# Reshaping an antibody Fv against FlgC

The target was the bacterial flagellar basal-body rod protein FlgC: MSMIKGFGILSSGMSAQRARLDLVGSNLANANTTRTQEGGPYQRRVAVFEAQGADDEPAGVSLSEVRLDQNPGPMVYDPSHPDADADGMVHMPNVNVVEEMVDMMTAARSFEANTQAFQTLRDMVAQAINIGR

The starting design was an antibody Fv: VH: EVQLVQSGPELKKPGASVKVSCKASGYNFTSSLLNWVRQAPGQGLEWMGWILVGLSEPTYADDFKGRFVFSLDTSVSTAYLQISSLKAEDTAVYYCERMFGPYNWGQGTLVTVSS VL: DIQVTQSPSSLSASVGDRVTITCITSTDFFFILNWYQQKPGKVPKLLISGASNLQPGVPSRFSGSGSGTDFTLTISSLQPEDVATYYCLQWFPFSSTFGQGTKVEIK

Predicted starting complex, target first:
């Protein structure tokens, strides 16, 4: 893999993991948001990524869209809640804290690993330039 | 209704141990993360770390690695903070906080360490 | 090694004043920033999660904004019951830090 192509793959991986972290962070912060501006409970955001380049010449990954998880969240009986429906049920966000925490920790480790690899590659290129002077 | 009820105040001598309990009711004990936070008299809030059912290990802030141990007993929906080899500087109110999902704080447990 | 600088450390304002409290982080690698209120002699209470998400039951005069390293809690019209110390928390699963607090008083 050329150094230039290596930078492209690492840079796209860092951007992808950052986008994943931001969405997971939003999901966790809204795990108790029973009413959004659009009405109804917060819906879990899911990042969708696609590979860049040809099948035999991968050039990285990119965020292609952010989807809303359409699965319903749990319903909780709480008739005094301001967002309770006519049956006294509150429709909760479809955010599972354990699953989001696992995703956050996985994305954070991947981001840190890609950052370290990118720094190493950048240093190698800088040393090669200095030698040729 | 989510409630976190902590054990009562403790008066201890240096070198002793203490175990603070935090009992949860009104929610799935496994659906939220529990932070531990301390507040020394007249001071601000200090994050100690967190524990979550479904993950294998608690996470501790650097200053709380060693003498501080978080644990869970899911059969009674209770989290525990154990502090060993107590020092005078451990005198504080210790809080459990449910984070993500419905946020809630325990009422705090005053631990006083004096000779 | 996350550091969080909260300012001011204290302030005194009149009823009806707009109050602004800032929280500046040492890194733009923010995941979750929360704002808490602790009234004298009481336990802390979450006001805002994820920089801007107002919690149920919190008066609409409270708002949060910001991104990157600069975050702000605003009280649009200070009320007597808002006398408290306010804390931000930058929460990350491997490392979290409270700001040192801002004590708000009425003149």
């Amino acid at each position: 893999m050329s150094m230039i192509k290596g930078f492209g793959i690492l840079s796209s991986g860092m951007s992808a993991q950052r986008a994943r972290l931001d969405l997971v962070g939003s999901n966790l912060a809204n795990a108790n948001t029973t009413r959004t501006q659009e009405g109804g409970p917060y819906q879990r955001r899911v990042a969708v990524f696609e590979a860049q380049g040809a099948d035999d010449e991968p050039a990285g990954v990119s965020l292609s869209e952010v989807r809303l998880d359409q699965n319903p969240g749990p319903m909780v009986y709480d008739p005094s809640h301001p967002d309770a429906d006519a049956d006294g049920m509150v429709h909760m966000p479809n955010v599972n804290v354990v699953e989001e925490m696992v995703d956050m920790m996985t994305a954070a480790r991947s981001f840190e690993a890609n950052t370290q690899a990118f720094q190493t590659l950048r240093d190698m290129v800088a040393q090669a330039i200095n030698i040729g002077r | 209704e989510v409630q976190l009820v902590q054990s009562g105040p403790e008066l201890k001598k240096p070198g002793a141990s203490v175990k603070v309990s935090c009992k949860a009711s009104g929610y799935n004990f496994t659906s939220s993360l529990l932070n531990w936070v301390r507040q020394a008299p007249g001071q601000g809030l200090e994050w100690m770390g967190w524990i979550l059912v479904g993950l294998s290990e608690p996470t501790y802030a650097d200053d709380f690695k060693g003498r501080f141990v978080f644990s869970l007993d899911t059969s009674v929906s209770t989290a525990y903070l154990q502090i060993s080899s107590l020092k005078a500087e451990d005198t504080a109110v210790y809080y459990c906080e449910r984070m993500f999902g419905p946020y809630n704080w325990g009422q705090g447990t005053l631990v006083t360490v004096s000779s | 090694d996350i550091q969080v600088t909260q300012s001011p450390s204290s302030l005194s304002a009149s009823v009806g004043d707009r109050v602004t409290i800032t929280c500046i982080t040492s890194t733009d690698f923010f995941f979750i920033l929360n704002w808490y209120q602790q009234k004298p002699g009481k336990v802390p209470k979450l006001l805002i999660s994820g920089a801007s998400n107002l919690q149920p039951g919190v008066p609409s005069r409270f708002s949060g904004s910001g991104s990157g390293t600069d975050f702000t809690l605003t009280i649009s019209s200070l009320q007597p019951e808002d006398v408290a110390t306010y804390y931000c928390l930058q929460w990350f699963p491997f490392s979290s830090t409270f700001g040192q607090g801002t004590k708000v008083e009425i003149k």

The site spanned two helical stretches of FlgC, R18 to N30 and V97 to A108, and nearby residues including N32, V76, H81 and N96. At the start, heavy L33, W50, L52 and F100 and light W91 gathered around target M101, while light CDR-L3 also reached target M104, M105 and A108.

Binder residues are labelled heavy or light and numbered sequentially along each chain, not by an antibody scheme. All structures and judgments of binding were computed predictions, untested by experiment. Each mutant was built on and compared with the best design so far, called the reference.

## 1. Light D28→Y / N53→L

In CDR-L1, the backbone of light D28 hydrogen-bonded to target R18, while light N53 in CDR-L2 grazed target A29 and N30. The pair was predicted to be harmless but no improvement, so the starting design remained the reference. Light L53 packed against target A29 and light P93 gained target M101, but light Y28 only brushed target R18. Added packing may have offset the lost hydrogen bond.

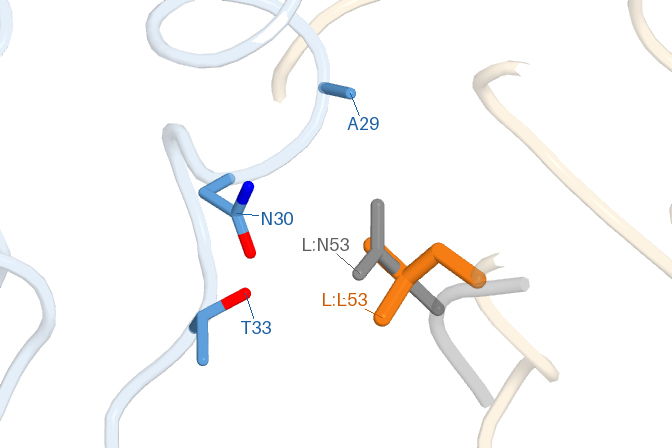
Light N53→L, with the old side chain in gray, the new one in orange, and target A29, N30 and T33 in blue. The close-ups each come from a single predicted structure, whose polar contacts are dashed; the discussion ignores those that don't recur across predictions.

## 2. Heavy L33→F / F100→K

Heavy L33 in CDR-H1 rested on target M101, and heavy F100 in CDR-H3 covered target L28, V97 and M101. The result was a large predicted loss, and both replacements were dropped. The mutant could not be placed reliably on FlgC. Lysine would bring a charge into a hydrophobic patch, and phenylalanine at heavy 33 might crowd its neighbors, so either could have been responsible.

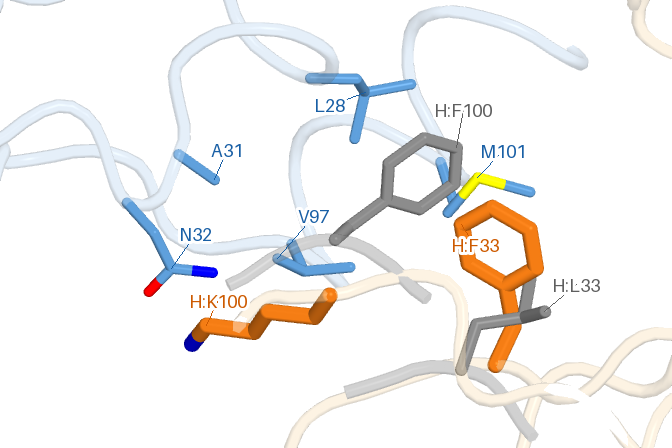
Heavy L33→F / F100→K beside target L28, A31, N32, V97 and M101.

## 3. Heavy S31→E / heavy E57→K / light P93→V

Heavy S31 in CDR-H1 skimmed target V97, heavy E57 in CDR-H2 had no lasting contact, and light P93 in CDR-L3 lay on target M104 and M105. This combination was predicted to be helpful and became the reference.

Light V93 touched target M101, M104 and M105, and light F92 gained target L21. Heavy K57 reached target M105, which light F94 released, and heavy E31 brushed target N96 to V98. Fuller coverage of the methionines plausibly outweighed placing heavy K57 near the like-charged target R109, although no single replacement could be credited.

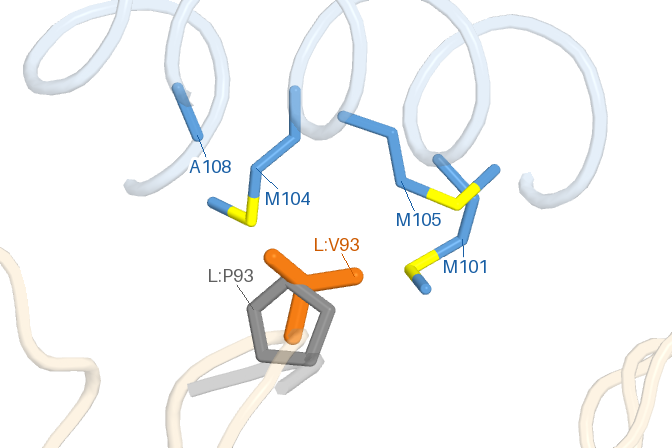
Light P93→V with target M101, M104, M105 and A108.

## 4. Heavy L52→Y / M99→R

Heavy L52 in CDR-H2 sat against target V98 and M101, while heavy M99 in CDR-H3 just reached target V97. Replacing them was predicted to be very harmful, and the reference stood. No dependable complex emerged. Tyrosine may have fitted poorly in the leucine's space, or arginine may have disturbed the base of CDR-H3.

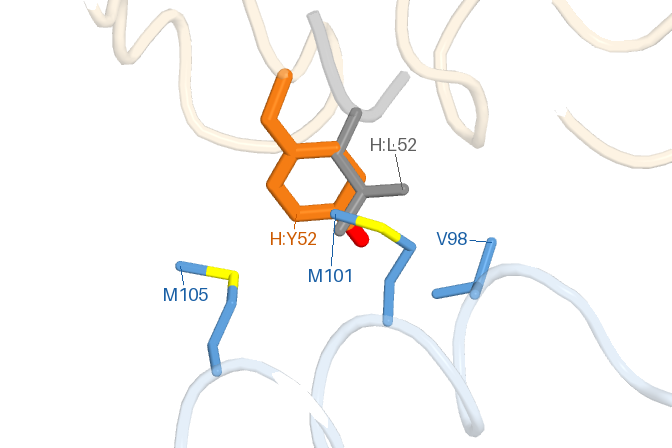
Heavy L52→Y near target V98, M101 and M105.

## 5. Heavy F100→H / light F29→D

In the reference, heavy F100 packed against target L28 and V97, and light F29 in CDR-L1 grazed target R18. The mutant gave a predicted loss and was set aside.

Heavy H100 touched target A31 and V97 and hydrogen-bonded to the backbone of target L28, while the heavy G101 backbone bonded to target N32. Light D29 made no stable contact, light W91 traded target M104 for L28, and light F92 left target L21. The new hydrogen bonds apparently did not repay the disturbed hydrophobic packing.

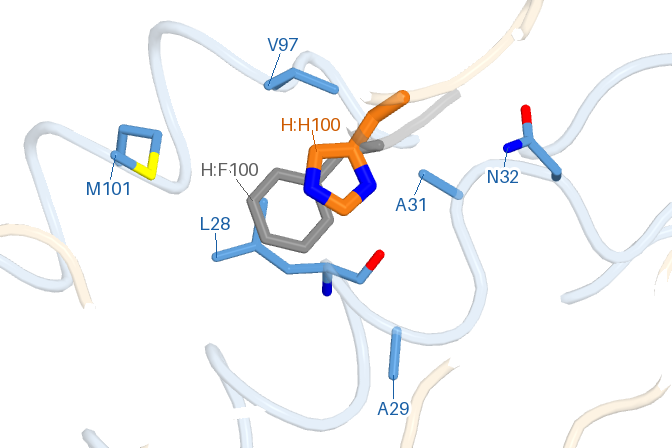
Heavy F100→H among target L28, A31, N32, V97 and M101.

## 6. Heavy E31→S / light F29→L / light A51→V

Heavy E31 lightly touched target N96 to V98, light F29 grazed target R18, and light A51 in CDR-L2 had no regular partner. Together the replacements were predicted to be harmful, and none was kept.

Heavy S31 no longer reached target N96, and light V51 stayed out of contact. Light L29 found target F111 and light F94 regained target M105, but light F92 again lost target L21. These mixed changes did not clearly explain the result.

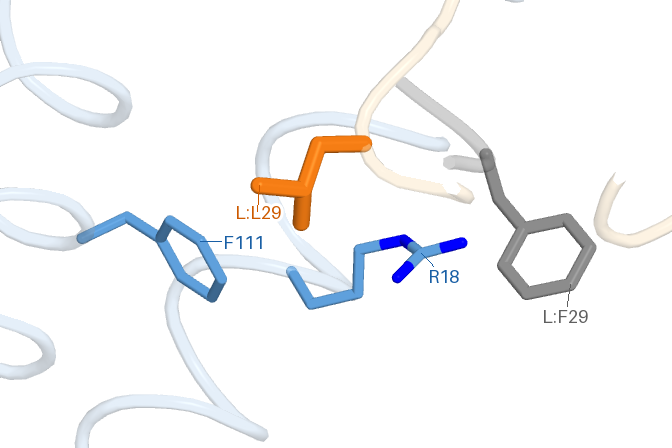
Light F29→L with target R18 and F111.

## 7. Heavy G54→D / G101→E

Both glycines made only glancing contacts, heavy G54 in CDR-H2 with target V98 and heavy G101 in CDR-H3 with target A31, N32 and V97. A large predicted loss followed, leaving the reference unchanged.

Heavy D54 pressed on target V98, and heavy E101 on target A31 and N32. Heavy F100 gained target M101, and light D28 formed a salt bridge with target R18. However, heavy L52 lost target V98, light V93 lost target M101, and light S49 lost its hydrogen bond to target A29. Stripping water from carboxylates beside uncharged residues was probably costly.

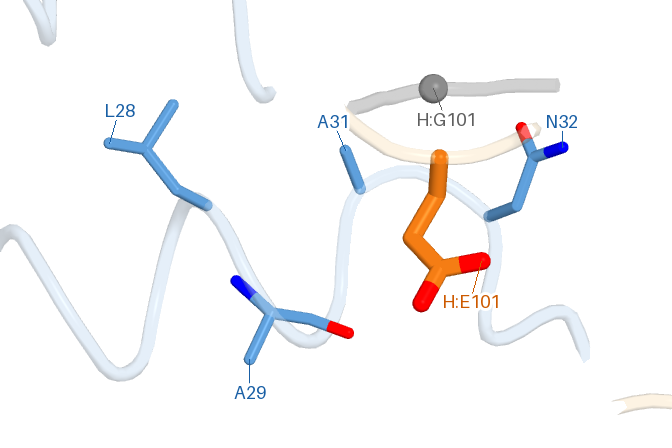
Heavy G101→E beside target L28, A29, A31 and N32.

## 8. Light F30→W / I32→N / W91→I

In CDR-L1, light F30 touched target L21 and light I32 touched target G25 and L28. Light W91 in CDR-L3 lay across target M101 and M104. The mutant was predicted to be harmful and was discarded.

None of the new side chains held a contact. Heavy L55 took over target V98 from heavy L52, light F31 and V93 gained target M104 and A108 respectively, and light F92 lost target L21 and A108. Removing the broad tryptophan ring from the central methionines was a likely cost, though it was not tested alone.

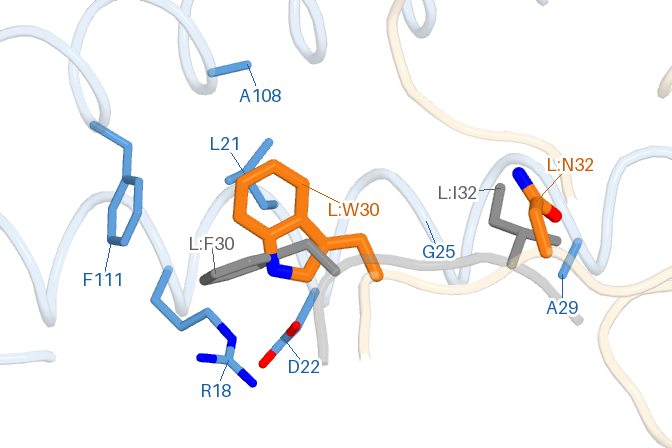
Light F30→W / I32→N with target residues including L21, D22, G25 and A29.

## 9. Heavy L52→Q / heavy L55→Y / light G50→S

Heavy L52 covered target V98 and M101, nearby heavy L55 brushed target V98 and V102, and light G50 in CDR-L2 skimmed target A29. The predicted loss was severe, and the reference was retained. With no trustworthy pose, the cause remained uncertain. As in mutant 4, a more polar residue at heavy 52 may have suited the hydrophobic surface poorly.

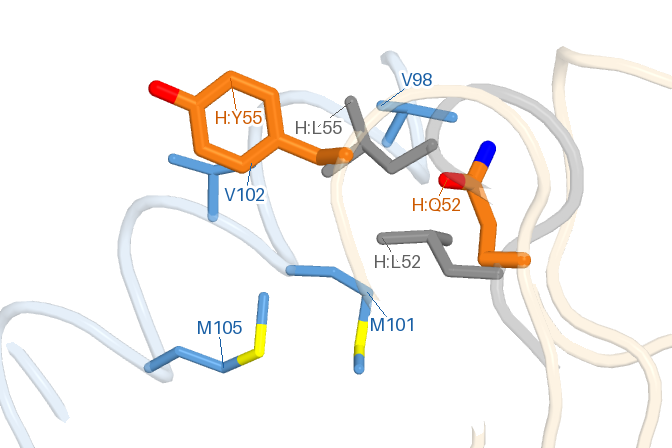
Heavy L52→Q / L55→Y, laid onto the earlier design's pose, with target V98, M101, V102 and M105.

## 10. Light P56→N / F92→I / F94→L

Light P56 in CDR-L2 leaned on target H81. In CDR-L3, light F92 contacted target L21, M104 and A108, and light F94 contacted target A108 and R109. These replacements amounted to a predicted loss and were not carried forward. Light N56 hydrogen-bonded to target H81, but light I92 and L94 both fell out of contact. Hydrophobicity alone seemed insufficient without the reach of the rings.

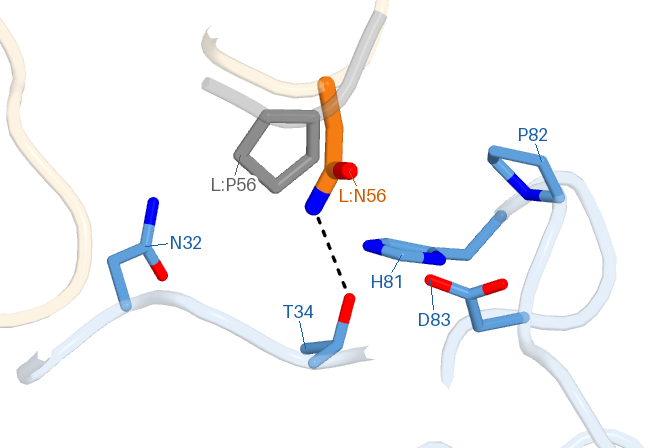
Light P56→N near target N32, T34, H81, P82 and D83.

## 11. Heavy L52→N / heavy F100→Y / light F94→Y

Heavy L52 met target V98 and M101, heavy F100 met target L28 and V97, and light F94 met target A108 and R109. Predicted to be very harmful, this mutant was also rejected. Its position on FlgC could not be modelled with confidence. Each replacement added a polar group to a packing side chain, and even a tyrosine hydroxyl can be costly if buried without a partner.

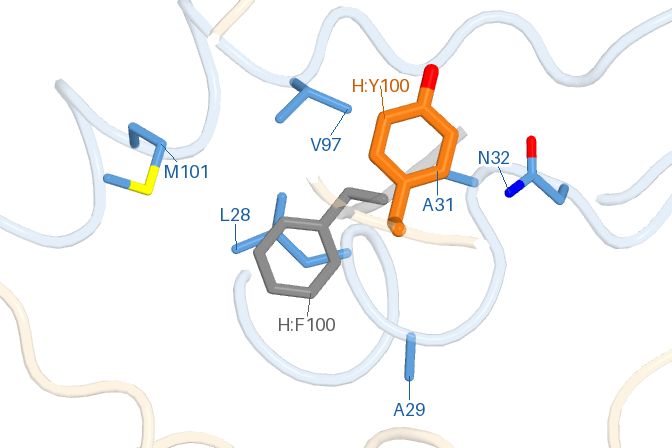
Heavy F100→Y among target L28, A31, N32, V97 and M101.

## 12. Light S49→D / F94→P

The framework residue light S49 hydrogen-bonded to the backbone of target A29, while light F94 rested on target A108 and R109. Changing both brought a large predicted loss, so the reference held. No convincing pose was found. Aspartate cannot normally donate a side-chain hydrogen bond as serine does, and proline may have bent CDR-L3 as well as removing an aromatic contact.

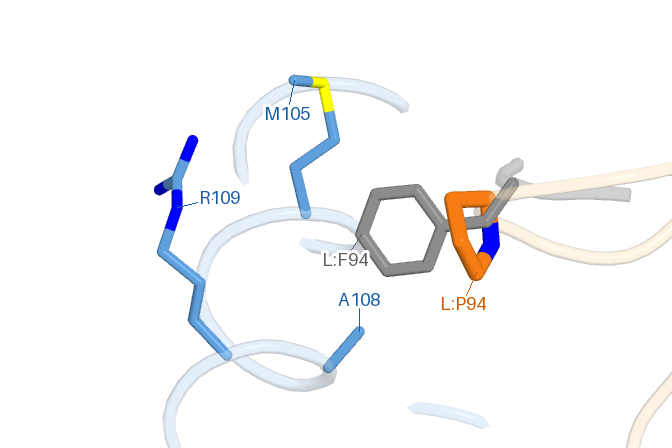
Light F94→P beside target M105, A108 and R109.

## 13. Heavy L33→K / light S49→K

Lysines replaced heavy L33, which touched target M101, and light S49, which bonded to target A29. The pair was predicted to be strongly harmful and was abandoned. Again the Fv had no reliable placement. Both positions had now fared badly with different replacements, suggesting little room for bulk or charge, although neither was changed alone.

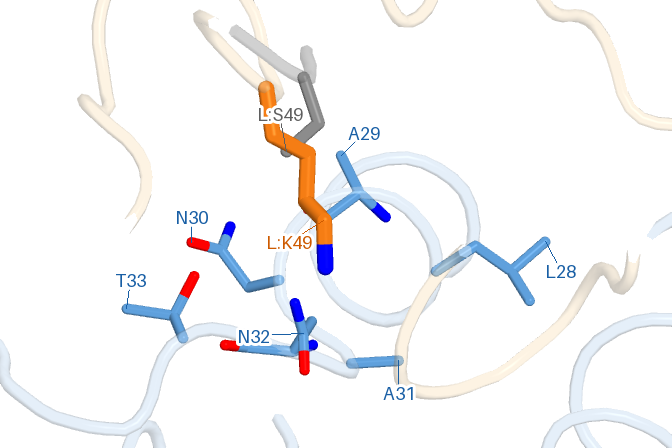
Light S49→K, laid onto the earlier design's pose, with target L28 through T33.

## 14. Heavy G101→A / Y103→L

In CDR-H3, heavy G101 grazed target A31, N32 and V97, and heavy Y103 grazed target N32. There was neither a predicted gain nor a loss, and the reference stayed. Both new residues merely brushed target N32. Heavy 101 evidently had room for a methyl group, so the trouble in mutant 7 more likely came from the length or charge of its acidic replacements.

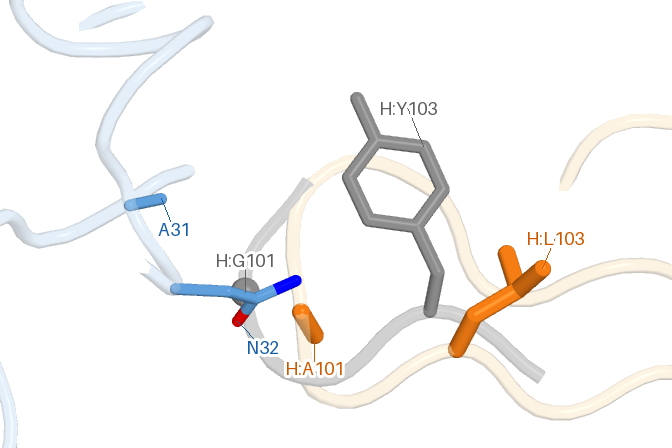
Heavy G101→A / Y103→L with target A31 and N32.

## 15. Light F30→K / I32→T

Light F30 lay on target L21, and light I32 on target G25 and L28. The outcome was a predicted gain, and this mutant became the reference.

Neither new side chain kept a steady hold on FlgC. Instead, light F31 took over target L21, light D28 formed a salt bridge with target R18, and heavy F100 gained target M101 as light W91 lost it. CDR-L1 may have settled into a better arrangement. That these positions could give up their contacts also pointed to light W91→I as a liability in mutant 8.

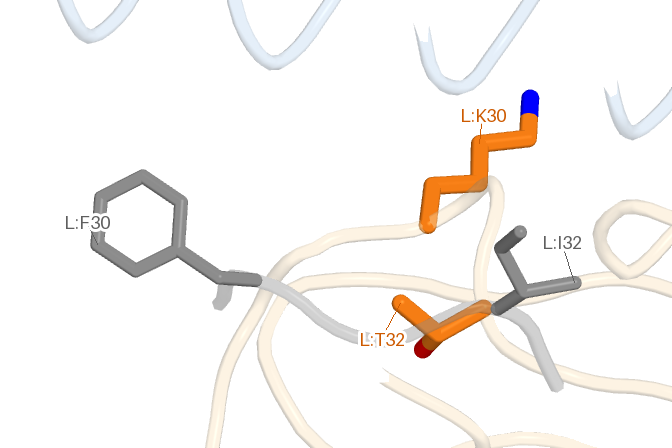
Light F30→K / I32→T, with the earlier binder laid onto the mutant's pose and no target residue near enough to draw.

## 16. Light F29→Y / S95→G

Light F29 now packed against target R18 and L21, whereas light S95 in CDR-L3 had no persistent contact. The replacements were predicted to be helpful, and both were kept.

Light Y29 preserved the ring's contacts, and light G95 remained off the target. The additions lay on the other chain, where heavy V2 met target V76 and heavy E31 both packed against and hydrogen-bonded to target N96. A small shift of the whole Fv could account for this, since the local contacts did not.

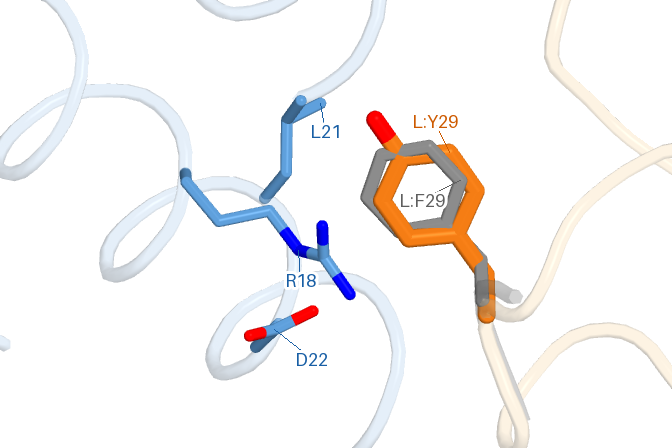
Light F29→Y beside target R18, L21 and D22.

## The final design and what FlgC favored

Mutant 16 was the best design overall, a large predicted gain over the start with a confidently modelled interface. It carried heavy S31→E / E57→K and light F29→Y / F30→K / I32→T / P93→V / S95→G.

Its sequence was: VH: EVQLVQSGPELKKPGASVKVSCKASGYNFTESLLNWVRQAPGQGLEWMGWILVGLSKPTYADDFKGRFVFSLDTSVSTAYLQISSLKAEDTAVYYCERMFGPYNWGQGTLVTVSS VL: DIQVTQSPSSLSASVGDRVTITCITSTDYKFTLNWYQQKPGKVPKLLISGASNLQPGVPSRFSGSGSGTDFTLTISSLQPEDVATYYCLQWFVFGSTFGQGTKVEIK

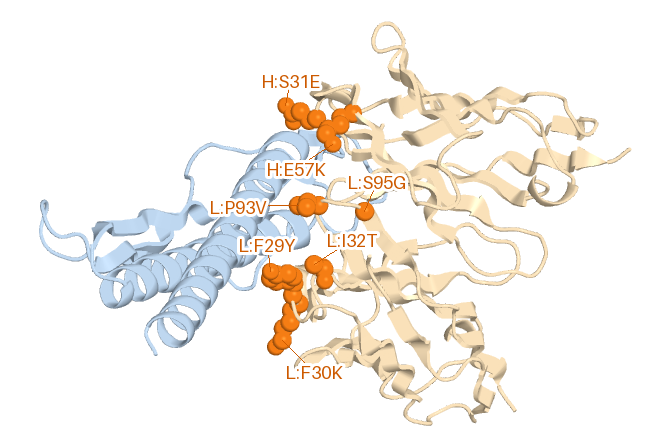
The whole final complex, with FlgC in pale blue, the Fv in pale orange, and side chains that differ from the start as orange spheres.

The predictions favored a hydrophobic core over target L28, V97, V98, M101, M104 and M105. Aliphatic side chains served at heavy 52 and light 93, and aromatic rings at heavy 50 and 100 and light 91. Further rings at light 29, 31 and 92 surrounded target L21, while light 30 and 32 could be polar.

Around this core, the favored polar groups had specific partners: light D28 with target R18, the small light S49 with the backbone of target A29, light N53 with target N30, heavy E31 with target N96, and light Q55 and the CDR-H3 backbone with target N32.

Because replacements always came in groups, the warnings for single positions remain inferences. The predictions argued against polar groups at heavy 52 and 100, bulk or charge at heavy 33 and light 49, acids at heavy 54 and 101, and smaller side chains in place of the CDR-L3 rings. They favored adding hydrogen bonds and salt bridges only while the hydrophobic core stayed covered.